Sequential redesign of an antibody Fv against an archaeal YhcG N-terminal domain

The target was the YhcG N-terminal domain-containing protein from Archaea, possibly one domain of a longer chain. The binder was an antibody Fv, with its heavy chain written HC and its light chain LC, and residues numbered sequentially along each chain.

Target sequence: MNKQLLEDLHFILDEVEAKIGNKIEKILVEMYWQIGYCLREYPKEEITVIIKELSILLNVEEKILLDSYYFYKEYPLKKKIGRIGA

Starting design, VH then VL: VH: EVQLQESGPGLVKPSETLSLTCTVSGFSLTDYLISWVRQPPGKGLEWLGVMDMKGNTVYNSVFKSRLTISKDNSKNQVSLKLSSVTAADTAVYYCARVTIDPDVIDYWGQGTLVTVSS VL: DIVLTQSPDSLAVSLGERATINCRASESVKYNPLVEHHWFQQKPGQPPKLLIYRTSRRASGIPDRFSGSGSRTDFTLTISSLQAEDVAVYYCHQKDPDDETFGGGTKVEIK

A model of the two together, with the target as the first chain:
Amino acid sequence: MNKQLLEDLHFILDEVEAKIGNKIEKILVEMYWQIGYCLREYPKEEITVIIKELSILLNVEEKILLDSYYFYKEYPLKKKIGRIGA
Amino acid sequence: EVQLQESGPGLVKPSETLSLTCTVSGFSLTDYLISWVRQPPGKGLEWLGVMDMKGNTVYNSVFKSRLTISKDNSKNQVSLKLSSVTAADTAVYYCARVTIDPDVIDYWGQGTLVTVSS
Amino acid sequence: DIVLTQSPDSLAVSLGERATINCRASESVKYNPLVEHHWFQQKPGQPPKLLIYRTSRRASGIPDRFSGSGSRTDFTLTISSLQAEDVAVYYCHQKDPDDETFGGGTKVEIK
Repeated sequence: MNKQLLEDLHFILDEVEAKIGNKIEKILVEMYWQIGYCLREYPKEEITVIIKELSILLNVEEKILLDSYYFYKEYPLKKKIGRIGA
Repeated sequence: EVQLQESGPGLVKPSETLSLTCTVSGFSLTDYLISWVRQPPGKGLEWLGVMDMKGNTVYNSVFKSRLTISKDNSKNQVSLKLSSVTAADTAVYYCARVTIDPDVIDYWGQGTLVTVSS
Repeated sequence: DIVLTQSPDSLAVSLGERATINCRASESVKYNPLVEHHWFQQKPGQPPKLLIYRTSRRASGIPDRFSGSGSRTDFTLTISSLQAEDVAVYYCHQKDPDDETFGGGTKVEIK
């Protein structure tokens, strides 16, 4: 078996895997931001109640919704959230 | 009481840099975003850019190459610089406070007129 | 780039009558919960003032005669009974989260 062939194929496969991982990470960061943006008007005192209801209706973990709420509050500029994912 | 006050030279020569300061009181720059909007005499409103609590900025693509927004939290000041000005940059310049919930301008400064002339 | 087209450019309305201002966005009829529309009022010699946010919500201190409606690309500001103090230029505004655009303005006058 040619060593150069094995090294070349390792490089190609690693590059594809890294590109897929990067795309998934960017999609998840944007999802957190968009969910938090939609929740932004609920005050802290109300957000726990709203999240419980949404978690049941959407079949999404409460932690994801709550983390999204605070993610938007921390990083309100959507065009600047890509920096965090990198 | 929430206040925003724009200040800077009223007259700027063509090709030079327009430099303005927005001094805020009644709130902290660590809690609010600041937007800059201008209005040429007798014309409509034109959005320039926004800065968040951490100093991240987004600019209108039309002005992005010439525009810088920065802040000094210890002085309660936000600065606007617009380079390479022409007569088309003559306008009243406003700074404005933006909330994150809701995401909207809720207070405007009084504005300051900047005239670009030889 | 999004363009907001307001109509009419100028509107003359008798005291106590209804004034209607339209705003149309140049892009996309697809539903997008991230895009929001607002209205600002600017009286002569004054800075703009928030009037309506998120299409239909009145800002604090805004009288009931002001209402907003619309969806997707078409938005309307209505003054149900025009008062003398309502003489102003009205601007629609779109926020596509970070990108902001103002309409060209509609001047409202008393007939």

The starting design sat across two helical stretches of the target and the loop between them. HC L33 and D52 lay against target P76 and L77, with HC M53 also touching P76. HC K54 formed a salt bridge with target E74, while HC V58 rested on L77, K79 and K80. In CDR-H3, HC I100 contacted Y72, K73 and P76, D101 paired with K73, and D103 lay against Y37. On the light chain, L34 and P97 covered the helix around W33, Q34 and Y37, E36 paired with R40, and R54 and R57 both paired with E41. LC D98 and D99 faced the lysines at 78 and 79. Both the structures and the binding changes described here are a computational model's predictions; none was observed in an experiment. Each variant was compared with the working design, which at first was this starting design.

The HC D103A/LC E36T variant was predicted to bind the target more avidly than the working design. HC D103, in CDR-H3, had lain against target Y37, and alanine kept only marginal contact there. LC E36, in CDR-L1, had formed a salt bridge with target R40, which threonine gave up. In return, the backbone of HC P102 hydrogen-bonded to R40 and LC P33 reached C38. Removing an acidic group from beside the Y37 ring may have helped, but the two swaps were not separated. Both were carried forward.

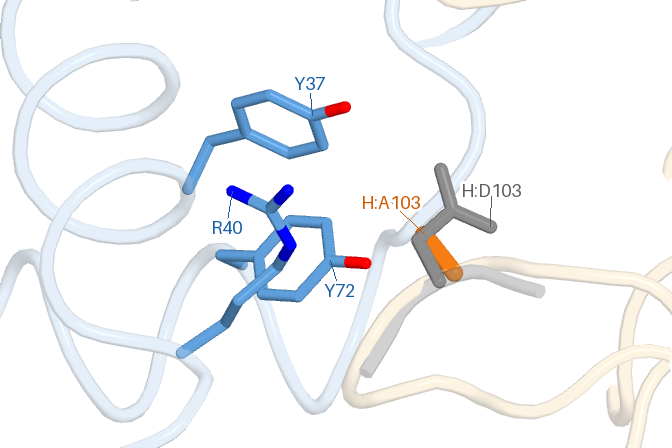
Close-up of HC D103A with target residues Y37, R40 and Y72, showing the old side chain in gray, the new one in orange and the target in blue. Throughout, dashed lines are the polar contacts of just the one model drawn; only those that persist from model to model count as bonds in the text.

The outcome of LC D98T for engagement of the target was, by prediction, a large loss. In CDR-L3, D98 had lain against target L77, K78 and K79, its side chain hydrogen-bonding to the backbone of both lysines. Threonine kept only a slight touch on K78, and the neighboring LC D99 lost its salt bridge with K79. The missing hydrogen bonds to the target backbone probably account for much of the drop. The working design kept D98.

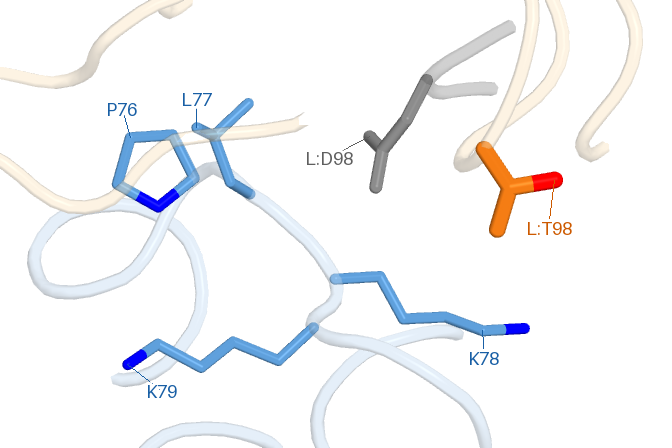
Close-up of LC D98T with target residues P76, L77, K78 and K79.

Following HC I100W, the modelled complex showed severely impaired binding. I100, in CDR-H3, had rested on target Y72 and K73 while its backbone hydrogen-bonded to Y72. Tryptophan still covered those residues and added P76, but the backbone bond was gone. So were the contacts of HC D101 with R40 and K73, and the bond from the P102 backbone to R40. The likely cause is bulk, with the large ring disturbing the rest of the loop. Isoleucine stayed.

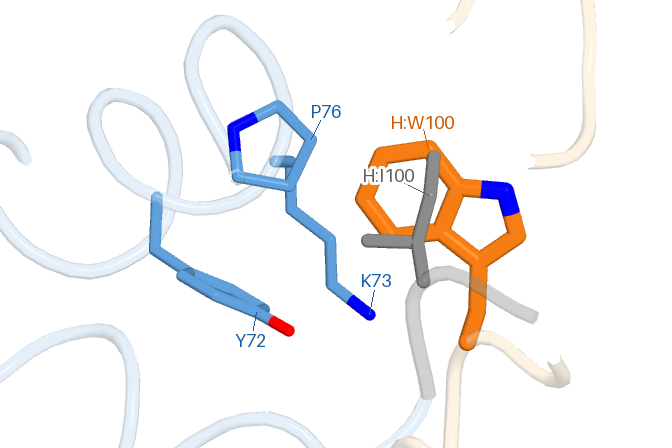
Close-up of HC I100W with target residues Y72, K73 and P76.

The LC D98E variant was predicted to bind the target far less avidly than the working design. Glutamate kept the negative charge and formed a salt bridge with target K78, yet it lost the hydrogen bonds to the backbone of K78 and K79, along with the contact on L77. The salt bridge between LC D99 and K79 also disappeared. Charge alone therefore seems not to be enough here; the extra length of glutamate probably spoiled the fit. Aspartate was retained.

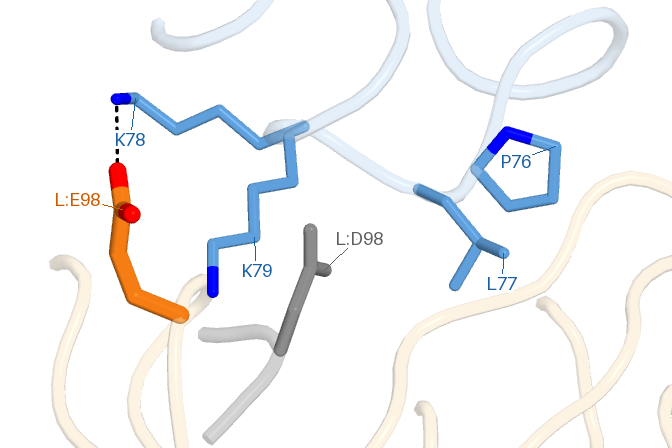
Close-up of LC D98E with target residues P76, L77, K78 and K79.

The outcome of HC K54D for engagement of the target was a large predicted loss. K54, in CDR-H2, had lain along target E74 and Y75 and formed a salt bridge with E74. The model could not place the aspartate with any confidence, so its new contacts are unknown. The simplest inference is charge: an acid facing E74 would replace attraction with repulsion. The working design kept the lysine.

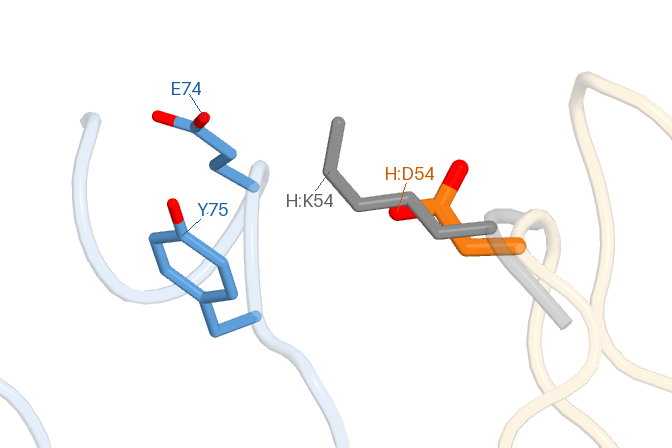
Close-up of HC K54D with target residues E74 and Y75.

Following HC P102V/LC D98A, the complex showed impaired binding in the prediction. HC V102 preserved what P102 had offered, a backbone hydrogen bond to target R40 and contact with E41. LC A98 settled into no lasting contact, and the CDR-H2 contacts with K80, made by HC N56, T57 and V58, were lost. Alanine cannot replace the side-chain hydrogen bonds of aspartate, which probably contributed, although the pair leaves the effect of P102V unresolved. Neither swap was kept.

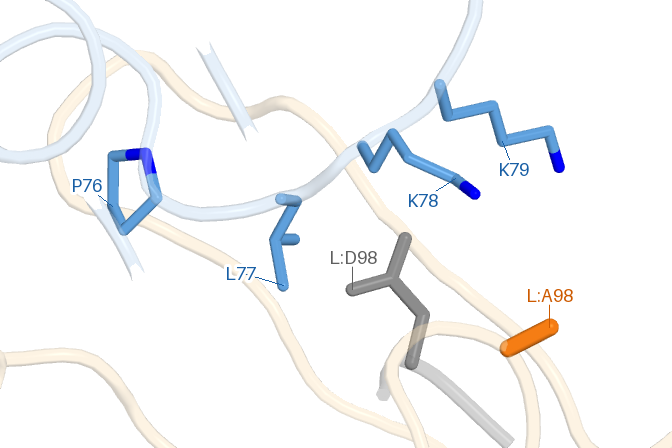
Close-up of LC D98A with target residues P76, L77, K78 and K79.

The HC M53I variant was predicted to bind the target far less avidly than the working design. M53, in CDR-H2, had rested on target P76. Isoleucine made only marginal contact with K73 and E74, and HC D52 came away from P76 as well. New contacts from HC V50 to L77 and from I100 to P76 did not compensate. Methionine's longer, more flexible side chain probably suits this spot better than a branched, shorter one. M53 remained.

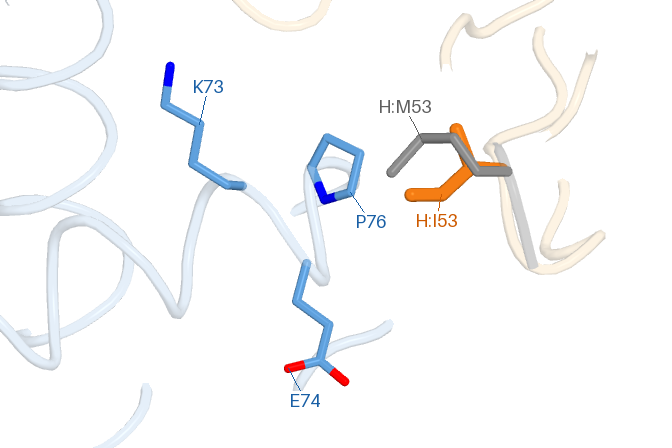
Close-up of HC M53I with target residues K73, E74 and P76.

The outcome of HC P102L for engagement of the target was a predicted improvement. In CDR-H3, P102 had contacted target E41 while its backbone hydrogen-bonded to R40. Leucine kept the first and lost the second. Elsewhere, HC N56 gained a hydrogen bond to R83 and LC P97 a contact with Y37, while HC D101 left R40 and LC P33 left C38. These mixed changes do not clearly explain the gain. L102 joined A103 and LC T36 in the working design.

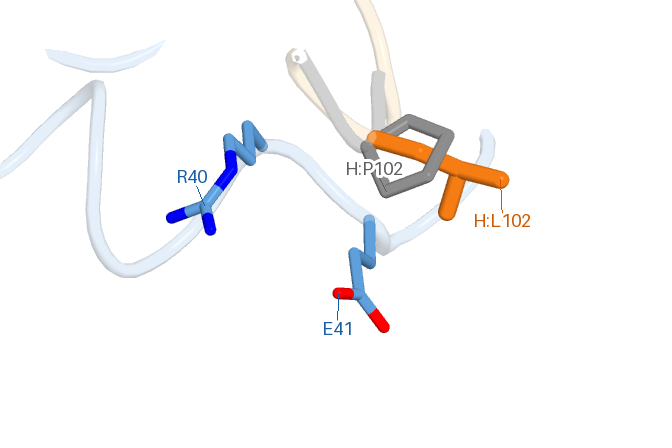
Close-up of HC P102L with target residues R40 and E41.

Following LC T36V, the modelled complex showed severely impaired binding. T36, in CDR-L1, had only light contact with target Y37 and R40, and valine had the same. Around it, LC P97 lost its contact with Y37, and LC D99 its salt bridge with K79. Valine is close to threonine in size but lacks the hydroxyl, so the loss of polarity near R40 may matter. Threonine was kept.

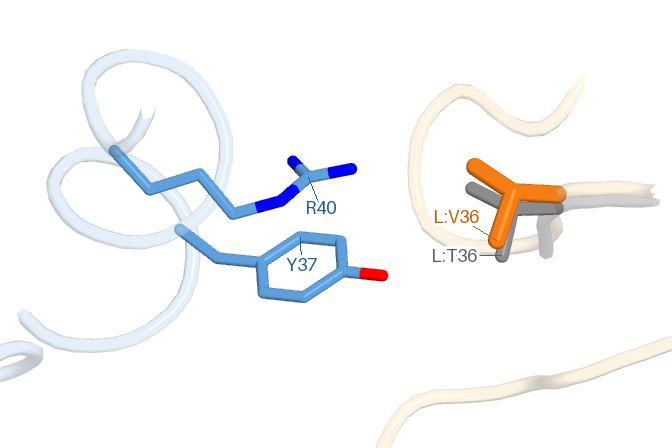
Close-up of LC T36V with target residues Y37 and R40.

The LC D99T variant was predicted to bind the target about as well as the working design. D99, in CDR-L3, had formed a salt bridge with target K79, whereas threonine barely reached it. LC P33 regained contact with C38, and the bond between HC N56 and R83 was lost. This salt bridge thus appears dispensable, perhaps because other residues still held the lysine-rich stretch. With no gain predicted, the working design was unchanged.

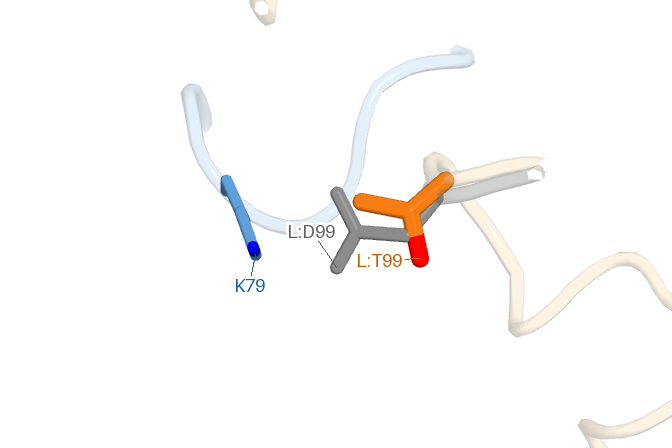
Close-up of LC D99T with target residue K79.

The outcome of LC R57L/LC D98N for engagement of the target was a large predicted loss. R57, in CDR-L2, had formed a salt bridge with target E41, and leucine made no lasting contact. N98 still touched K78 but lost L77 and the hydrogen bonds to the backbone of K78 and K79. The CDR-H2 contacts of HC T57 and V58 with K80 went too. Each swap removed a charge that faced an opposite one, but their shares cannot be told apart. Neither was adopted.

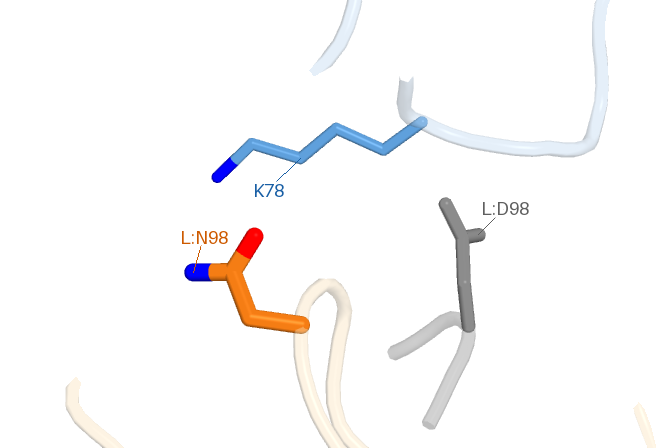
Close-up of LC D98N with target residue K78, the old binder laid onto the new pose.

Following LC L34T, the complex showed essentially unchanged binding in the prediction. L34, in CDR-L1, had rested on target Q34, Y37 and K78, its backbone hydrogen-bonding to Y37. Threonine kept Q34 and Y37 but lost K78 and the backbone bond. HC A103 moved onto Y37 and LC P33 onto C38, which may have balanced the losses. The working design kept leucine.

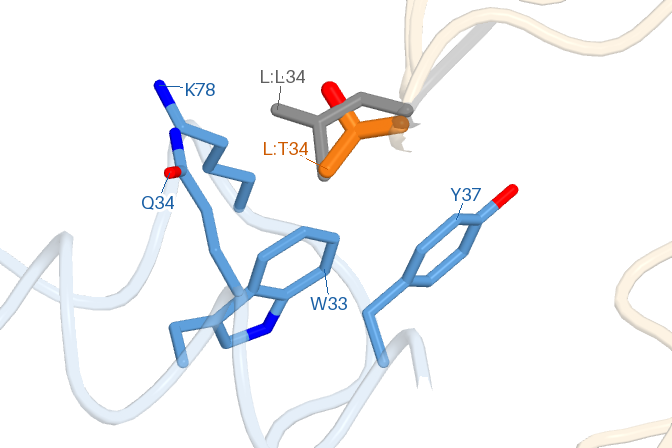
Close-up of LC L34T with target residues W33, Q34, Y37 and K78.

The HC V58W/LC P97W variant was predicted to bind the target far less avidly than the working design. HC V58, in CDR-H2, had covered target L77, K79 and K80, but tryptophan held only K79. LC P97, in CDR-L3, had touched W33, Y37 and K78; its replacement exchanged Y37 for Q34. The backbone bond from LC L34 to Y37 was also lost. Two large rings were probably too bulky for these close contacts, though neither was tested alone. Both original residues stayed.

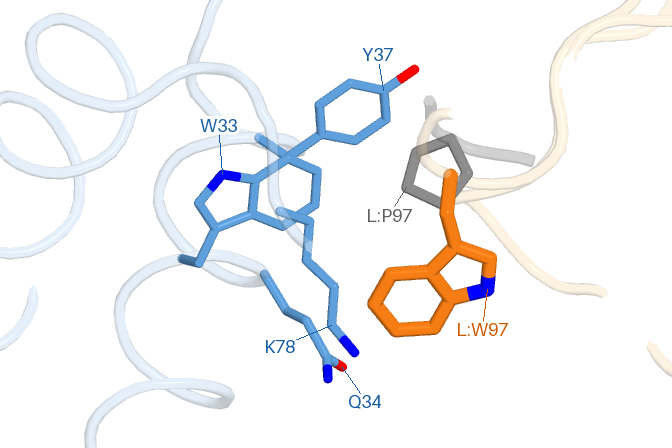
Close-up of LC P97W with target residues W33, Q34, Y37 and K78.

The outcome of LC T36S for engagement of the target was a predicted loss. Serine kept the hydroxyl but dropped threonine's methyl group, leaving a faint touch on target Y37 and none on R40. HC L102 and LC R54 both came away from E41, while HC D101 gained a backbone-to-backbone hydrogen bond with it. The missing methyl may have loosened the local fit. Threonine remained in place.

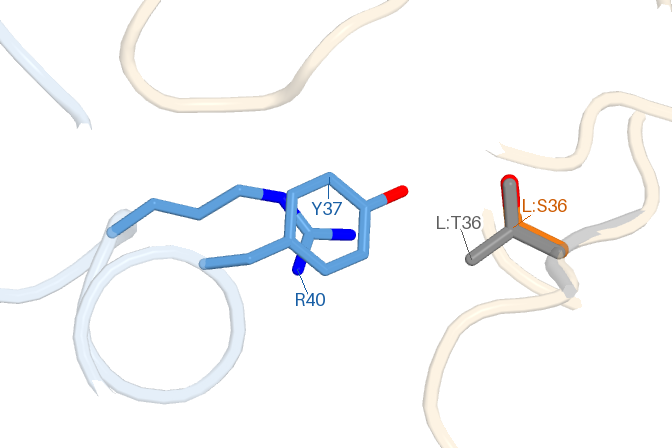
Close-up of LC T36S with target residues Y37 and R40.

Following HC A103S, the modelled complex showed essentially unchanged binding. Serine made the same marginal contacts as alanine with target Y37, R40 and Y72, and only the bond between HC N56 and R83 was lost. Both residues are small and uncharged, which probably explains why they were interchangeable. Alanine was retained.

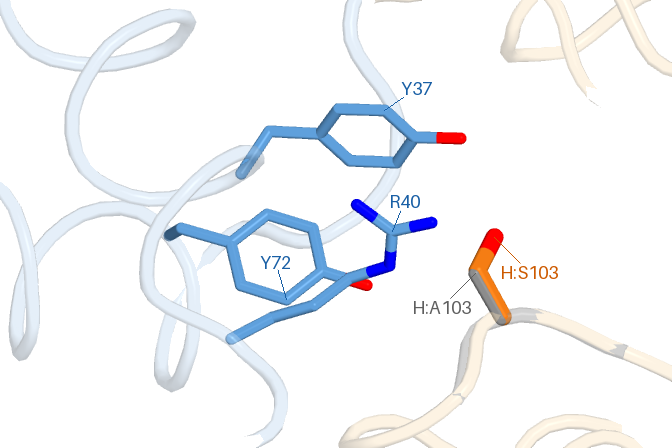
Close-up of HC A103S with target residues Y37, R40 and Y72.

The HC I100V variant was predicted to bind the target about as well as the working design. Valine preserved the backbone hydrogen bond to target Y72 and the contacts with Y72 and K73, and also touched P76. It is only slightly smaller than isoleucine and equally greasy, so the similar result is unsurprising. The working design kept I100.

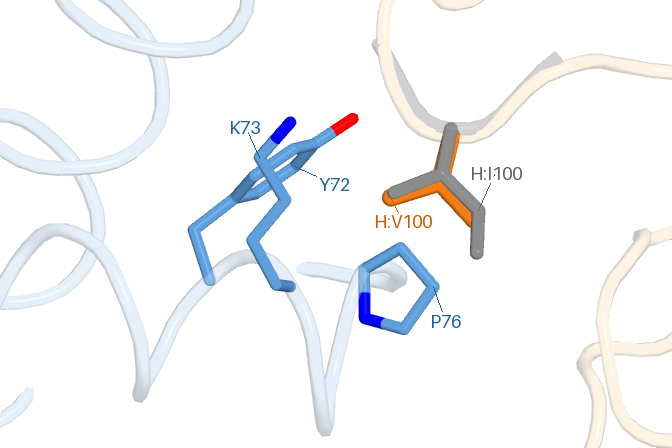
Close-up of HC I100V with target residues Y72, K73 and P76.

The outcome of HC L33S/HC V58M for engagement of the target was a large predicted loss. L33, in CDR-H1, had rested on target P76 and L77, and V58 on L77, K79 and K80. Neither replacement could be placed with confidence. Serine offers little greasy surface to P76 and L77, a plausible part of the loss, but the pair does not show which swap mattered more. Both were dropped.

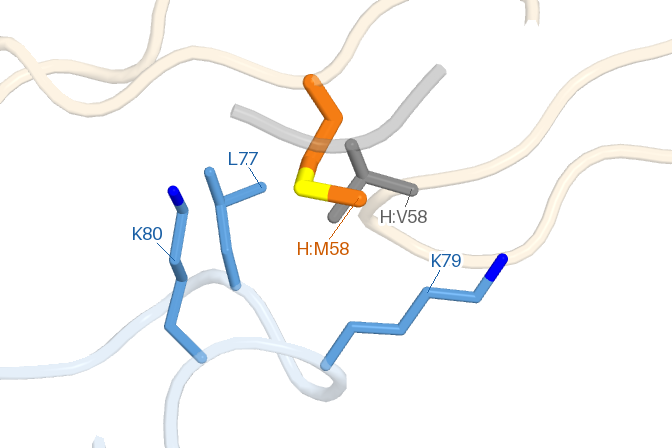
Close-up of HC V58M with target residues L77, K79 and K80.

Following HC D52S/HC D101N, the complex showed severely impaired binding in the prediction. S52 kept contact with target L77 but lost P76. N101 exchanged the salt bridge with K73 for a hydrogen bond. HC V58 also left K80, and LC P97 left Y37. Losing two negative charges near a lysine-rich surface may have weakened the attraction, although the swaps were not separated. The working design stood.

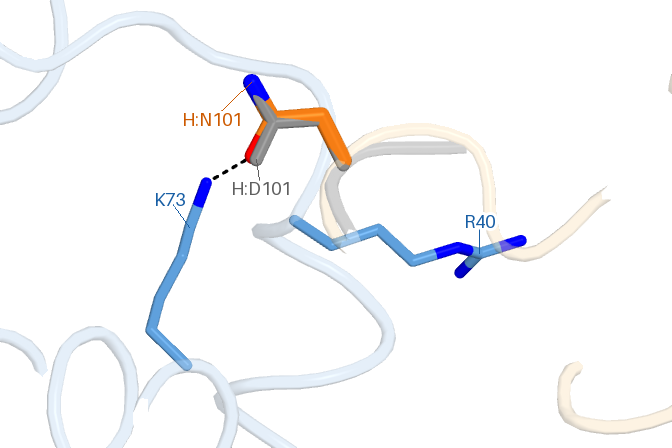
Close-up of HC D101N with target residues R40 and K73.

The best design overall therefore carried HC P102L, HC D103A and LC E36T. It was predicted to bind far better than the starting design, with moderate confidence in its modelled interface.

Final design, VH then VL: VH: EVQLQESGPGLVKPSETLSLTCTVSGFSLTDYLISWVRQPPGKGLEWLGVMDMKGNTVYNSVFKSRLTISKDNSKNQVSLKLSSVTAADTAVYYCARVTIDLAVIDYWGQGTLVTVSS VL: DIVLTQSPDSLAVSLGERATINCRASESVKYNPLVTHHWFQQKPGQPPKLLIYRTSRRASGIPDRFSGSGSRTDFTLTISSLQAEDVAVYYCHQKDPDDETFGGGTKVEIK

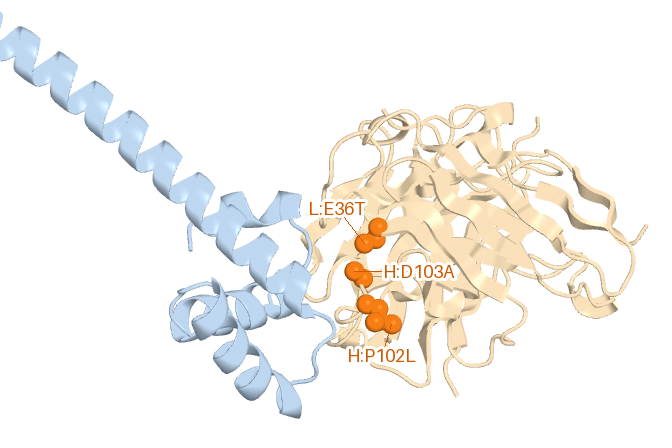
The whole final complex, with the target in pale blue, the binder in pale orange and the side chains that differ from the start as orange spheres.

Taken together, the predictions favor a binder that covers target P76 and L77 with closely fitted side chains and meets the surrounding charges with opposite ones. LC D98 was the most sensitive position examined: threonine and glutamate each failed alone, and alanine and asparagine fared poorly within pairs. It seems to need aspartate's short acidic side chain, hydrogen-bonded to the backbone of K78 and K79. HC K54 should stay basic opposite E74, and HC M53 should stay long and flexible over P76. HC position 100 favors a medium-sized greasy residue, isoleucine or valine, rather than tryptophan. Near Y37 and R40, HC position 103 accepts alanine or serine, and LC position 36 favors threonine over valine or serine. Leucine is favored at HC 102, for reasons the contacts leave open.

Some contacts appear to be expendable. The salt bridge from LC D99 to K79 could go without a predicted penalty, as could the hydrogen bond from HC N56 to R83, and LC L34 tolerated threonine. Other lessons are tentative because swaps came together: keeping HC L33 greasy, HC V58 compact, HC D52 and D101 acidic, LC R57 basic and LC P97 unenlarged. What the predictions advise against is reversing the charge opposite E74, forcing large rings into the CDR-H3 contact, and trading away LC D98, even for another acid.